Replacements in an antibody Fv directed at a bacterial CsbD family protein

Target, the CsbD family protein: MNAEILKGKWKEIKGEVKTKWGKLTDDDLTTVEGNEEKLLGLLQQRYGYARDKAEQDYKEFMDRYVKTDSTKR

Starting Fv, heavy and light variable domains: VH: QVQLQESGPGLVKPSETLSLTCSVSGGSISNHGVTWIRQPPGKGLEWVGYIIGVDNTFYNPSLKSRITISVAPSKNHFSLELTSMTAADTAVYYCARDPVDVPTVLVYWGQGTLVTVSS VL: DIVMTQSPVSLPVTPGEPASISCNSSQSLQTIFGRNMLDWYLQKPGQSPKLMIYLASKRVFGVPDRFSGSGSGTDFTLKISRVEAEDVGVYYCMQTLKHPLTFGPGTRVDIK

This is the structural model for those sequences.
């Protein structure tokens, strides 16, 4: 599940999140701490997304991360 | 406590531009969005649009070409401009704001300001 | 656009009796993570709307527990277990799933 991966690998994923969503600050990323709901809320707050857009972009990001991580491991 | 108040002219002539200001007190508006909502007299609520930050604006497609929503952070103000006003734009205009951590949950509302378009 | 409908249009109530208001959406308001993006507002006479319920069922702090929200997908209900005089006003549902955000047309609750 994306939520379990995000929480369990937050230290590794955090850098990719910052790269993907540059409007998230370092303080924002500290607040998230791998929590999926907090990340989605911050995406809405910083980018003005409606909830469906935030969830779609997050899902696409996590799908790509999982695919890339599994090929390296 | 965050408080919002709308201000602007109560009367606008047809074809002119409405300019409204939403003043925020009891907190900074940095990185906080505002939503504009209107209500024609005796009718329901209509979402006008939303801004967060200086460049993230989202407008109701029914009004899109006529709306500009902006922010003046140094004054703790948000603004709404609506061009080419007609009688159909007569309404009470509200600004509303979400709490920091839950977007689009509009907890803080201004009193509303009636704008009448006289023919 | 997501079209929101409400029923009844007007609901006369006797104080102390239950009340139920329906809201329906033209498409599902459930997110891919199972959230139902539906809020309920009360606009008392002469006042701004006040948020009562968010995420279909969560009461805002300070809202009495006689108010409850339920439903999922396209069908939602606001219930008042025992109506009080201060509950008079127009109740609006609003979807927060997609832009443009859209309101239902309102249900007016009045004392008989």
């Amino acid at each position: 599940m994306n939520a379990e991966i995000l929480k369990g690998k937050w230290k590794e994923i955090k850098g990719e999140v910052k790269t993907k969503w540059g409007k998230l600050t370092d303080d924002d990323l500290t607040t998230v701490e791998g929590n999926e709901e907090k990340l989605l809320g911050l995406l809405q707050q910083r980018y003005g997304y409606a909830r469906d857009k935030a969830e779609q972009d997050y899902k696409e990001f996590m799908d790509r991360y999982v695919k890339t991580d599994s090929t390296k491991r | 406590q965050v408080q919002l108040q709308e201000s602007g002219p109560g009367l606008v002539k047809p074809s002119e531009t409405l300019s409204l200001t939403c003043s925020v007190s009891g907190g900074s508006i940095s990185n906080h969005g505002v939503t504009w909502i209107r209500q024609p007299p005796g009718k329901g609520l209509e979402w006008v649009g939303y801004i967060i930050g200086v460049d993230n604006t989202f407008y109701n497609p029914s009004l899109k070409s006529r709306i500009t929503i902006s922010v003046a952070p140094s004054k703790n103000h948000f603004s709404l401009e609506l061009t080419s006003m007609t009688a159909a734009d007569t309404a009470v205009y509200y600004c509303a704001r979400d709490p920091v951590d839950v977007p689009t949950v509009l907890v803080y509302w201004g009193q509303g300001t009636l704008v009448t378009v006289s023919s | 656009d997501i079209v929101m409908t409400q029923s009844p249009v007007s609901l006369p109530v006797t104080p102390g009796e239950p009340a139920s208001i329906s809201c329906n959406s033209s498409q599902s308001l459930q997110t891919i993570f199972g959230r139902n993006m539906l809020d309920w507002y009360l606009q008392k006479p002469g006042q701004s709307p006040k948020l009562m319920i968010y995420l279909a069922s969560k009461r805002v702090f300070g809202v009495p527990d006689r108010f409850s929200g339920s439903g999922s997908g396209t069908d939602f209900t606001l219930k008042i277990s025992r109506v009080e005089a201060e509950d008079v006003g127009v109740y609006y549902c609003m979807q927060t799933l997609k832009h443009p955000l859209t309101f239902g047309p309102g249900t007016r609750v009045d004392i008989k």

The site is largely helical. It runs from target Glu36 to Lys59, takes in the loop from Gly48 to Ala50, and also includes Lys23. At the start, the heavy chain faces mainly target Gln44 to Gly48, while the light chain covers Glu36 to Leu40 and Ala50 to Lys59.

Numbering is sequential along each chain and follows no antibody scheme. Binder residues are marked heavy or light, and unmarked residues belong to the target. All structures here are modelled, and all effects on binding are predicted from those models, not measured.

1. Heavy p.Ile52Ser, in CDR-H2, is expected to give a stronger binder than the start. Isoleucine packs on Gln45, whereas serine hydrogen-bonds to the Arg46 backbone and rests against Tyr47. Heavy Gly53 gains a backbone hydrogen bond with Gln45, though heavy Asn56 loses its bonds to Lys23 and Arg46. A small polar residue probably lets the loop settle against the target's main chain. This mutant becomes the running best.

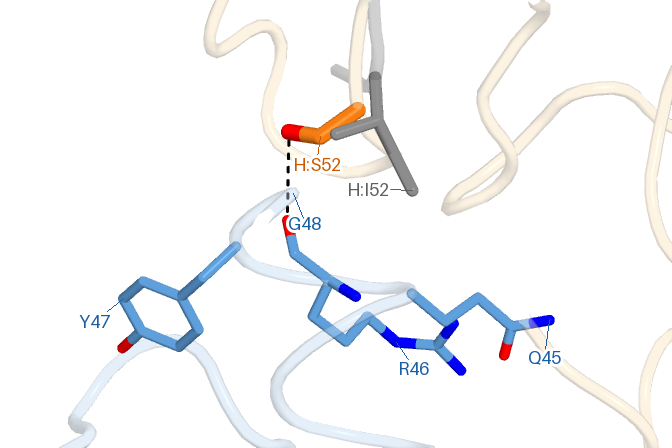
Heavy p.Ile52Ser beside target Gln45 to Gly48, with the old side chain gray, the new one orange and target residues blue. These views use one predicted model apiece and draw its polar contacts as dashes; the discussion ignores those that don't recur across predictions.

2. With light p.Ile32Asn, in CDR-L1, predicted binding is about unchanged. Isoleucine lies against Glu55 and Lys59, but asparagine only grazes Glu55, and light Phe33 loses its backbone hydrogen bond to that residue. These contacts seem dispensable here. The running best keeps isoleucine.

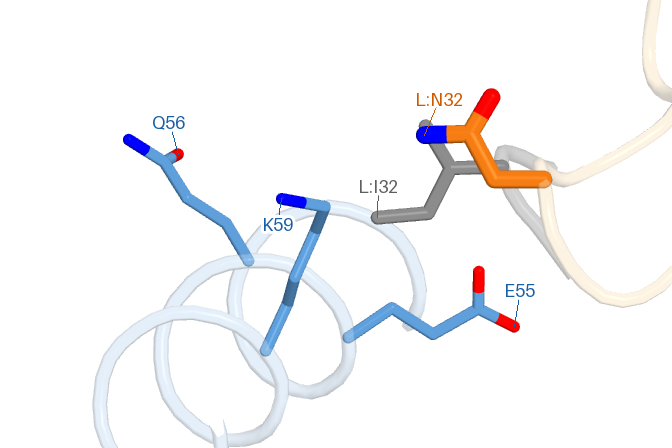
Light p.Ile32Asn with target Glu55, Gln56 and Lys59.

3. The light p.Phe33Asn mutant is expected to be a weaker binder. The CDR-L1 phenyl ring lies across Glu36, Leu40, Glu55 and Tyr58, and asparagine offers only a hydrogen bond to Glu36. One polar contact apparently cannot replace broad nonpolar packing, so phenylalanine stays.

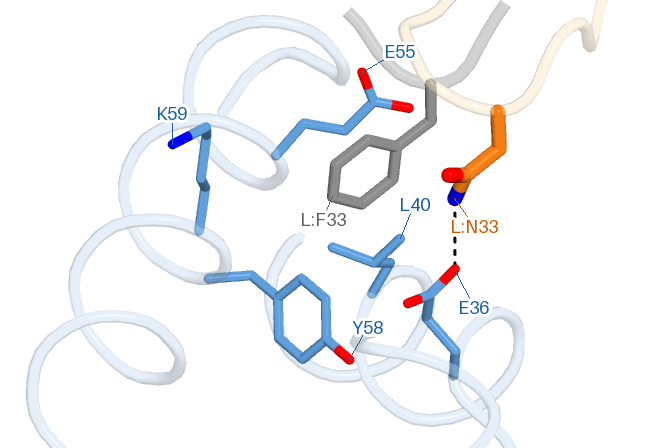
Light p.Phe33Asn among target Glu36, Leu40, Glu55 and Tyr58.

4. Heavy p.Val100Leu, in CDR-H3, makes no clear difference to expected binding. The valine backbone hydrogen-bonds to Gln45, which leucine scarcely reaches. Elsewhere light Arg35 gains packing on Glu37, perhaps offsetting the loss. The replacement is not kept.

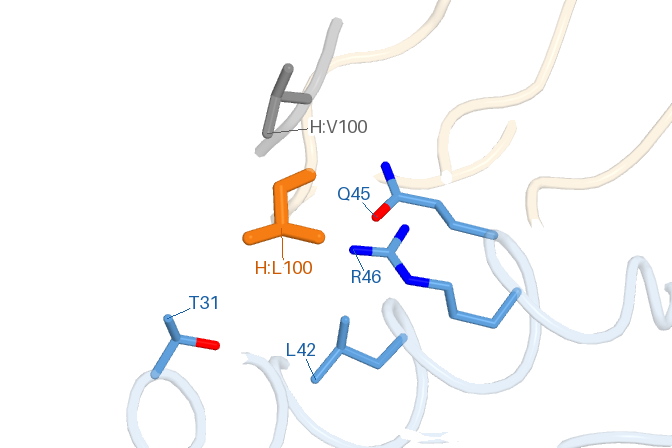
Heavy p.Val100Leu near target Gln45 and Arg46.

5. For heavy p.Gly53Thr, the prediction is a stronger binder. Glycine offers only its backbone hydrogen bond with Gln45. Threonine preserves this and adds bonds to the Gln45 backbone and to Arg46, although heavy Asn31 stops packing on Arg46. A short side chain with a hydroxyl, able to both donate and accept hydrogen bonds, seems well matched to this polar spot. The replacement joins heavy Ser52 in the running best.

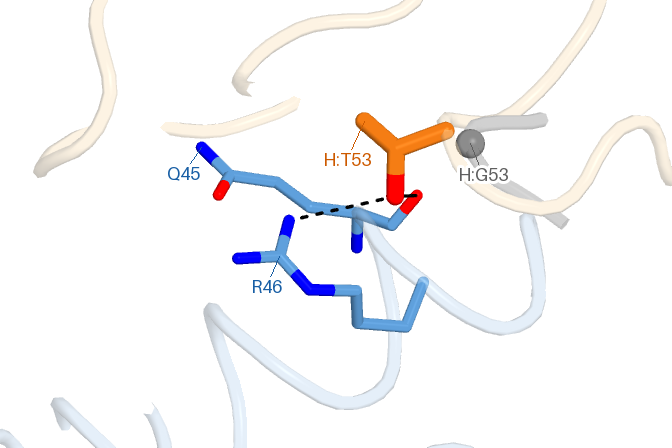
Heavy p.Gly53Thr with target Gln45 and Arg46.

6. Light p.Ile32Lys is expected to bind about as well as the running best. Lysine might pair with Glu55, but it only brushes that residue and Lys59, where isoleucine packs on both. Light Phe33 and heavy Thr53 also lose hydrogen bonds, so the contacts do not explain the even result. Isoleucine remains.

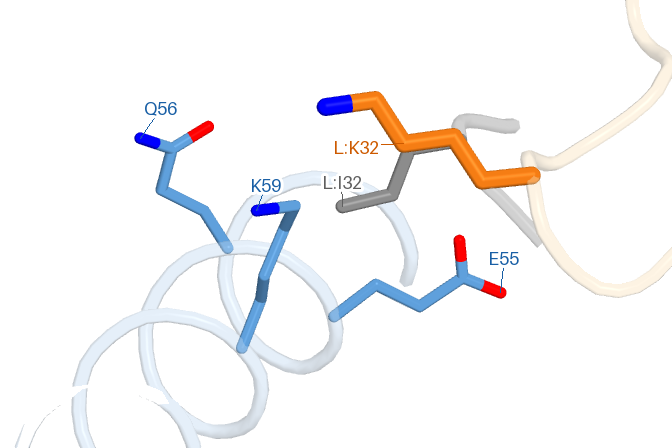
Light p.Ile32Lys beside target Glu55, Gln56 and Lys59.

7. Heavy p.Gly33Ile, in CDR-H1, yields what is expected to be a stronger binder. Glycine makes no lasting contact, while isoleucine packs on Gln45. Heavy Thr53 now leans on Gln45 too, and heavy Tyr50 gains a hydrogen bond to the Gly48 backbone. The added bulk probably fills a gap beside the glutamine, whose methylene groups offer a nonpolar surface. This mutant is the new running best.

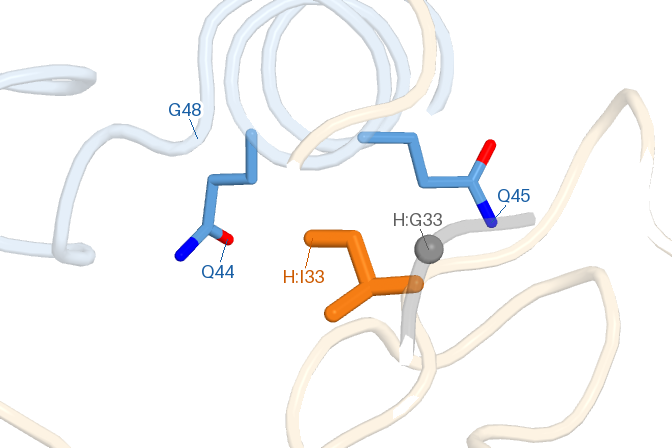
Heavy p.Gly33Ile near target Gln44, Gln45 and Gly48.

8. Light p.Arg35Tyr, in CDR-L1, is expected to make the Fv a weaker binder. Arginine forms a salt bridge with Glu37, despite lying near the like charge of Arg51. Tyrosine packs on Glu36, Glu37 and Leu40 and hydrogen-bonds to Glu36 and the Glu37 backbone, but it carries no charge. The heavy chain's contacts also shift, with heavy Ser52 and Thr53 each losing a hydrogen bond. Either the missing salt bridge or that shift may be responsible. Arginine is retained.

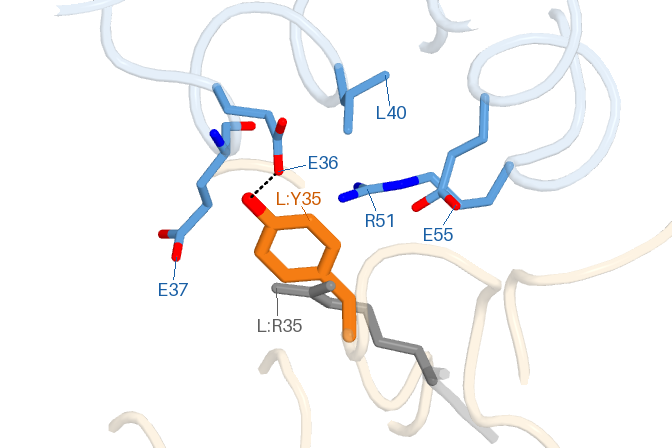
Light p.Arg35Tyr among target Glu36, Glu37, Leu40 and Arg51.

9. After light p.Thr31Lys, also in CDR-L1, a far weaker binder is expected. Threonine both packs on Glu55 and hydrogen-bonds to it. The lysine mutant cannot be placed reliably on the target, so its contacts are unknown. A long side chain may simply not fit, however suitable its charge looks. Threonine stays.

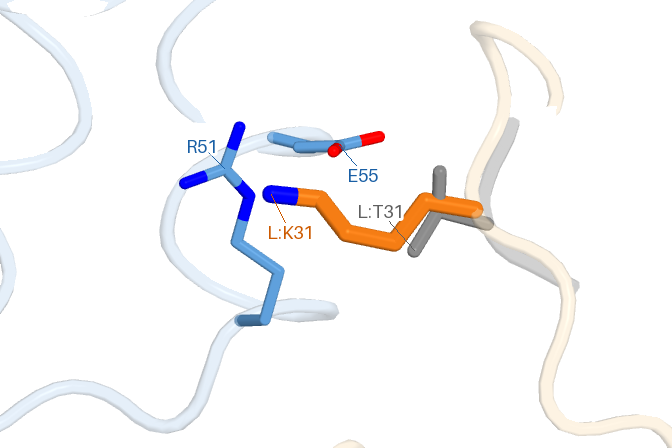
Light p.Thr31Lys, laid onto the earlier design's pose, with target Arg51 and Glu55.

10. Light p.Phe33Tyr is expected to be a weaker binder. Tyrosine keeps the backbone bond to Glu55 and the packing on Glu55, Tyr58 and Lys59, and it gains a hydrogen bond to Asn2. However, it loses the packing on Glu36 and Leu40, as asparagine does. That part of the surface appears to prefer a wholly nonpolar ring, and the running best is unchanged.

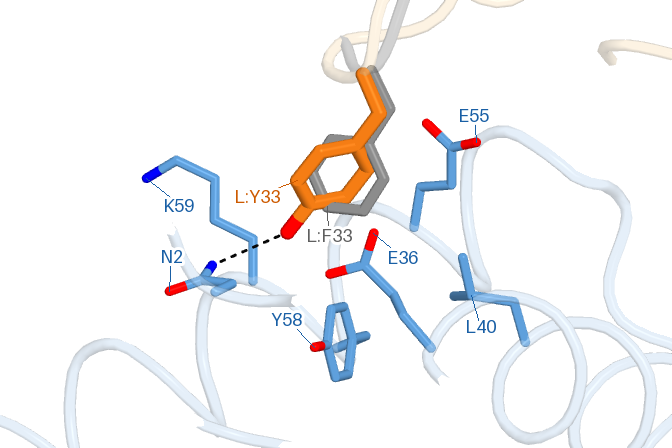
Light p.Phe33Tyr with target Asn2, Glu36, Leu40, Glu55, Tyr58 and Lys59.

11. Heavy p.Val54Phe, in CDR-H2, leaves expected binding much the same. Both residues pack on Lys23 and Arg46 and make a backbone hydrogen bond with Arg46. The ring also reaches Leu24 and Tyr47, while heavy Thr53 loses its packing on Gln45. There seems to be room for bulk here but little reward for it, so valine remains.

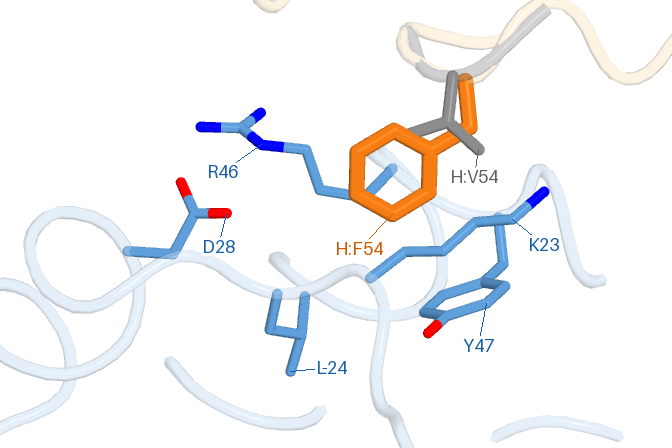
Heavy p.Val54Phe near target Lys23, Leu24, Arg46 and Tyr47.

12. The heavy p.Asp98Thr mutant, altered in CDR-H3, is expected to be neither a stronger nor a weaker binder. Both side chains make only marginal contact with Gln45, which may be why removing the charge matters so little. The replacement is not carried forward.

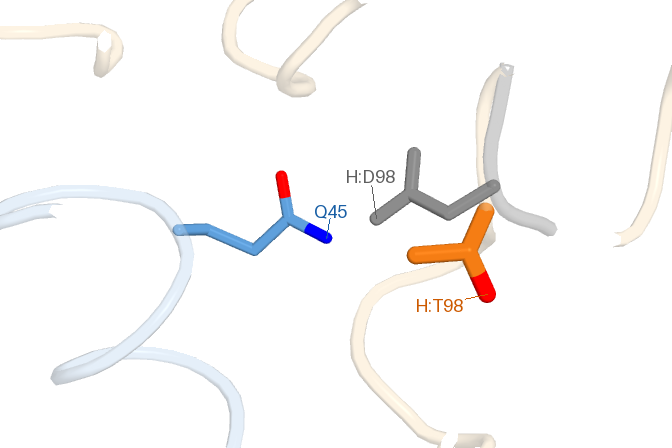
Heavy p.Asp98Thr with target Gln45.

13. With heavy p.Ser52Phe, the Fv is expected to be a much weaker binder. Serine bonds to the Arg46 backbone and sits against Tyr47, whereas the mutant has no dependable modelled complex. Phenylalanine lacks the hydroxyl and is probably too large for a position so near the target's main chain. Serine is kept.

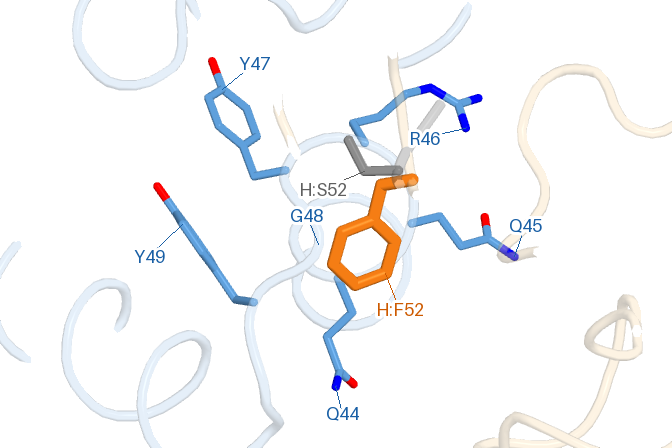
Heavy p.Ser52Phe, laid onto the earlier design's pose, beside target Gln44 to Tyr49.

14. Heavy p.Thr53Ser is predicted to bind about equally well. Serine preserves threonine's hydrogen bonds to Gln45 and Arg46 but gives up the packing on them. This suggests that the methyl group contributes little. The running best keeps threonine.

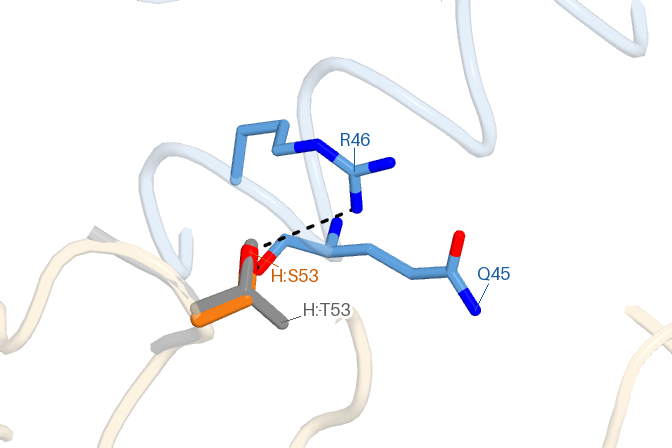
Heavy p.Thr53Ser with target Gln45 and Arg46.

15. Heavy p.Ser52Arg is expected to produce a far weaker binder. Serine's snug fit against Arg46 and Tyr47 gives way to a complex too uncertain to interpret. Arginine can donate hydrogen bonds, but it is long and would bring positive charge near Lys23 and Arg46. Since isoleucine and phenylalanine also trail serine, size is the likely common problem. Serine stays.

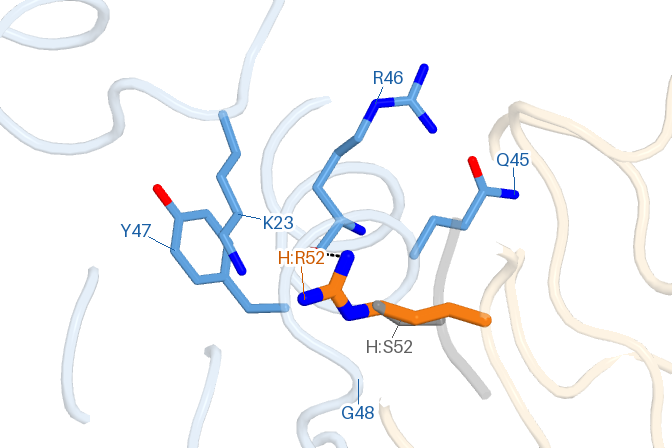
Heavy p.Ser52Arg near target Lys23 and Gln45 to Gly48.

16. From light p.Ile32Thr, a weaker binder is expected. Threonine trades the packing on Glu55 and Lys59 for side-chain and backbone hydrogen bonds to Glu55, and light Phe33 loses its own bond there. Asparagine and lysine give up that bond and the packing without a clear penalty, so these losses do not account for the result. Isoleucine is retained.

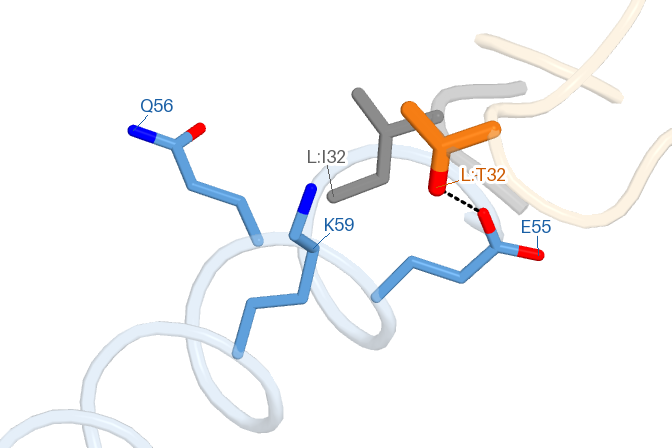
Light p.Ile32Thr with target Glu55, Gln56 and Lys59.

17. Light p.Thr31His is expected to be a much weaker binder. In place of threonine's close contact with Glu55, the model finds no convincing arrangement of the complex. Histidine and lysine differ in shape and charge but are both larger than threonine, which points to a cramped position. The replacement is dropped.

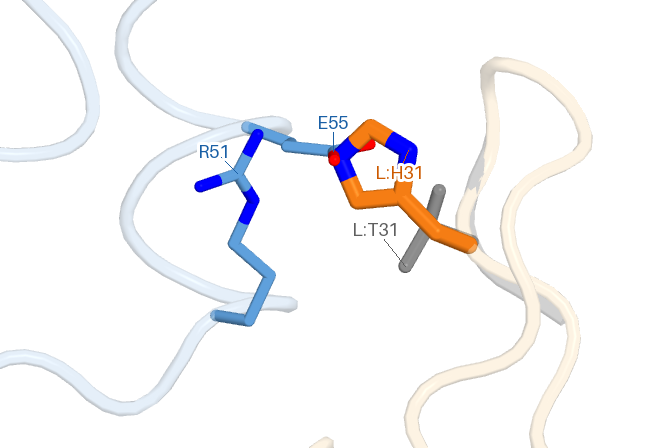
Light p.Thr31His, laid onto the earlier design's pose, with target Arg51 and Glu55.

18. For heavy p.Thr53Val, the expectation is a far weaker binder. Valine has nearly threonine's shape and still packs on Gln45 and Arg46, but every hydrogen bond at this position disappears, including the one between backbones. Together with the serine mutant, this identifies the hydroxyl as the likely key feature. Threonine stays.

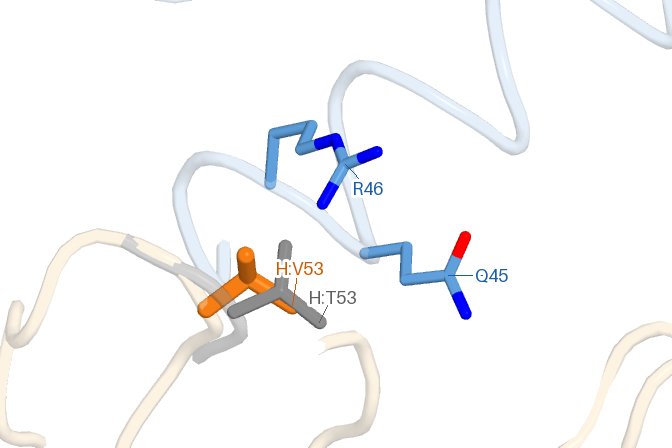
Heavy p.Thr53Val with target Gln45 and Arg46.

The best design overall is mutant 7, which carries heavy p.Gly33Ile, p.Ile52Ser and p.Gly53Thr with the original light chain. Its interface is modelled with confidence, and it is expected to be a far stronger binder than the start.

Final Fv: VH: QVQLQESGPGLVKPSETLSLTCSVSGGSISNHIVTWIRQPPGKGLEWVGYISTVDNTFYNPSLKSRITISVAPSKNHFSLELTSMTAADTAVYYCARDPVDVPTVLVYWGQGTLVTVSS VL: DIVMTQSPVSLPVTPGEPASISCNSSQSLQTIFGRNMLDWYLQKPGQSPKLMIYLASKRVFGVPDRFSGSGSGTDFTLKISRVEAEDVGVYYCMQTLKHPLTFGPGTRVDIK

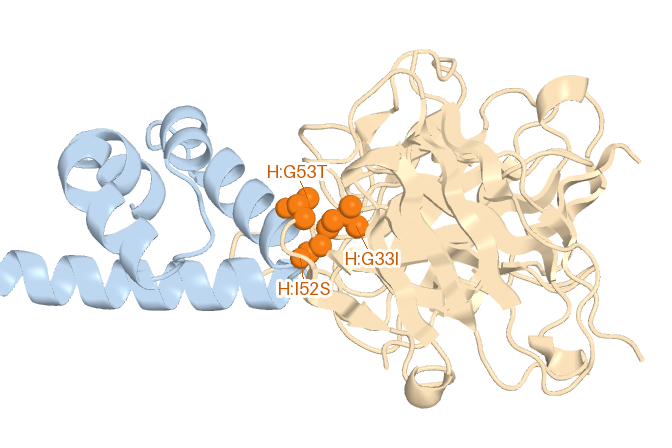
The whole final complex, with the target pale blue, the binder pale orange and the side chains that differ from the start as orange spheres.

The predictions favor a heavy chain that fits closely around target Gln45 to Gly48 and hydrogen-bonds to the main chain there. That means a small serine at heavy 52, a hydroxyl from threonine or serine at heavy 53, and isoleucine at heavy 33 to pack on Gln45. In the light chain they favor a compact threonine at 31 against Glu55, phenylalanine at 33 spanning Leu40 and Tyr58, and arginine at 35 paired with Glu37. Heavy 54, 98 and 100 tolerate the replacements tried, without predicted gain. The models argue most strongly against large side chains at heavy 52 or light 31 and against valine at heavy 53. They also disfavor polar groups at light 33, tyrosine at light 35 and threonine at light 32.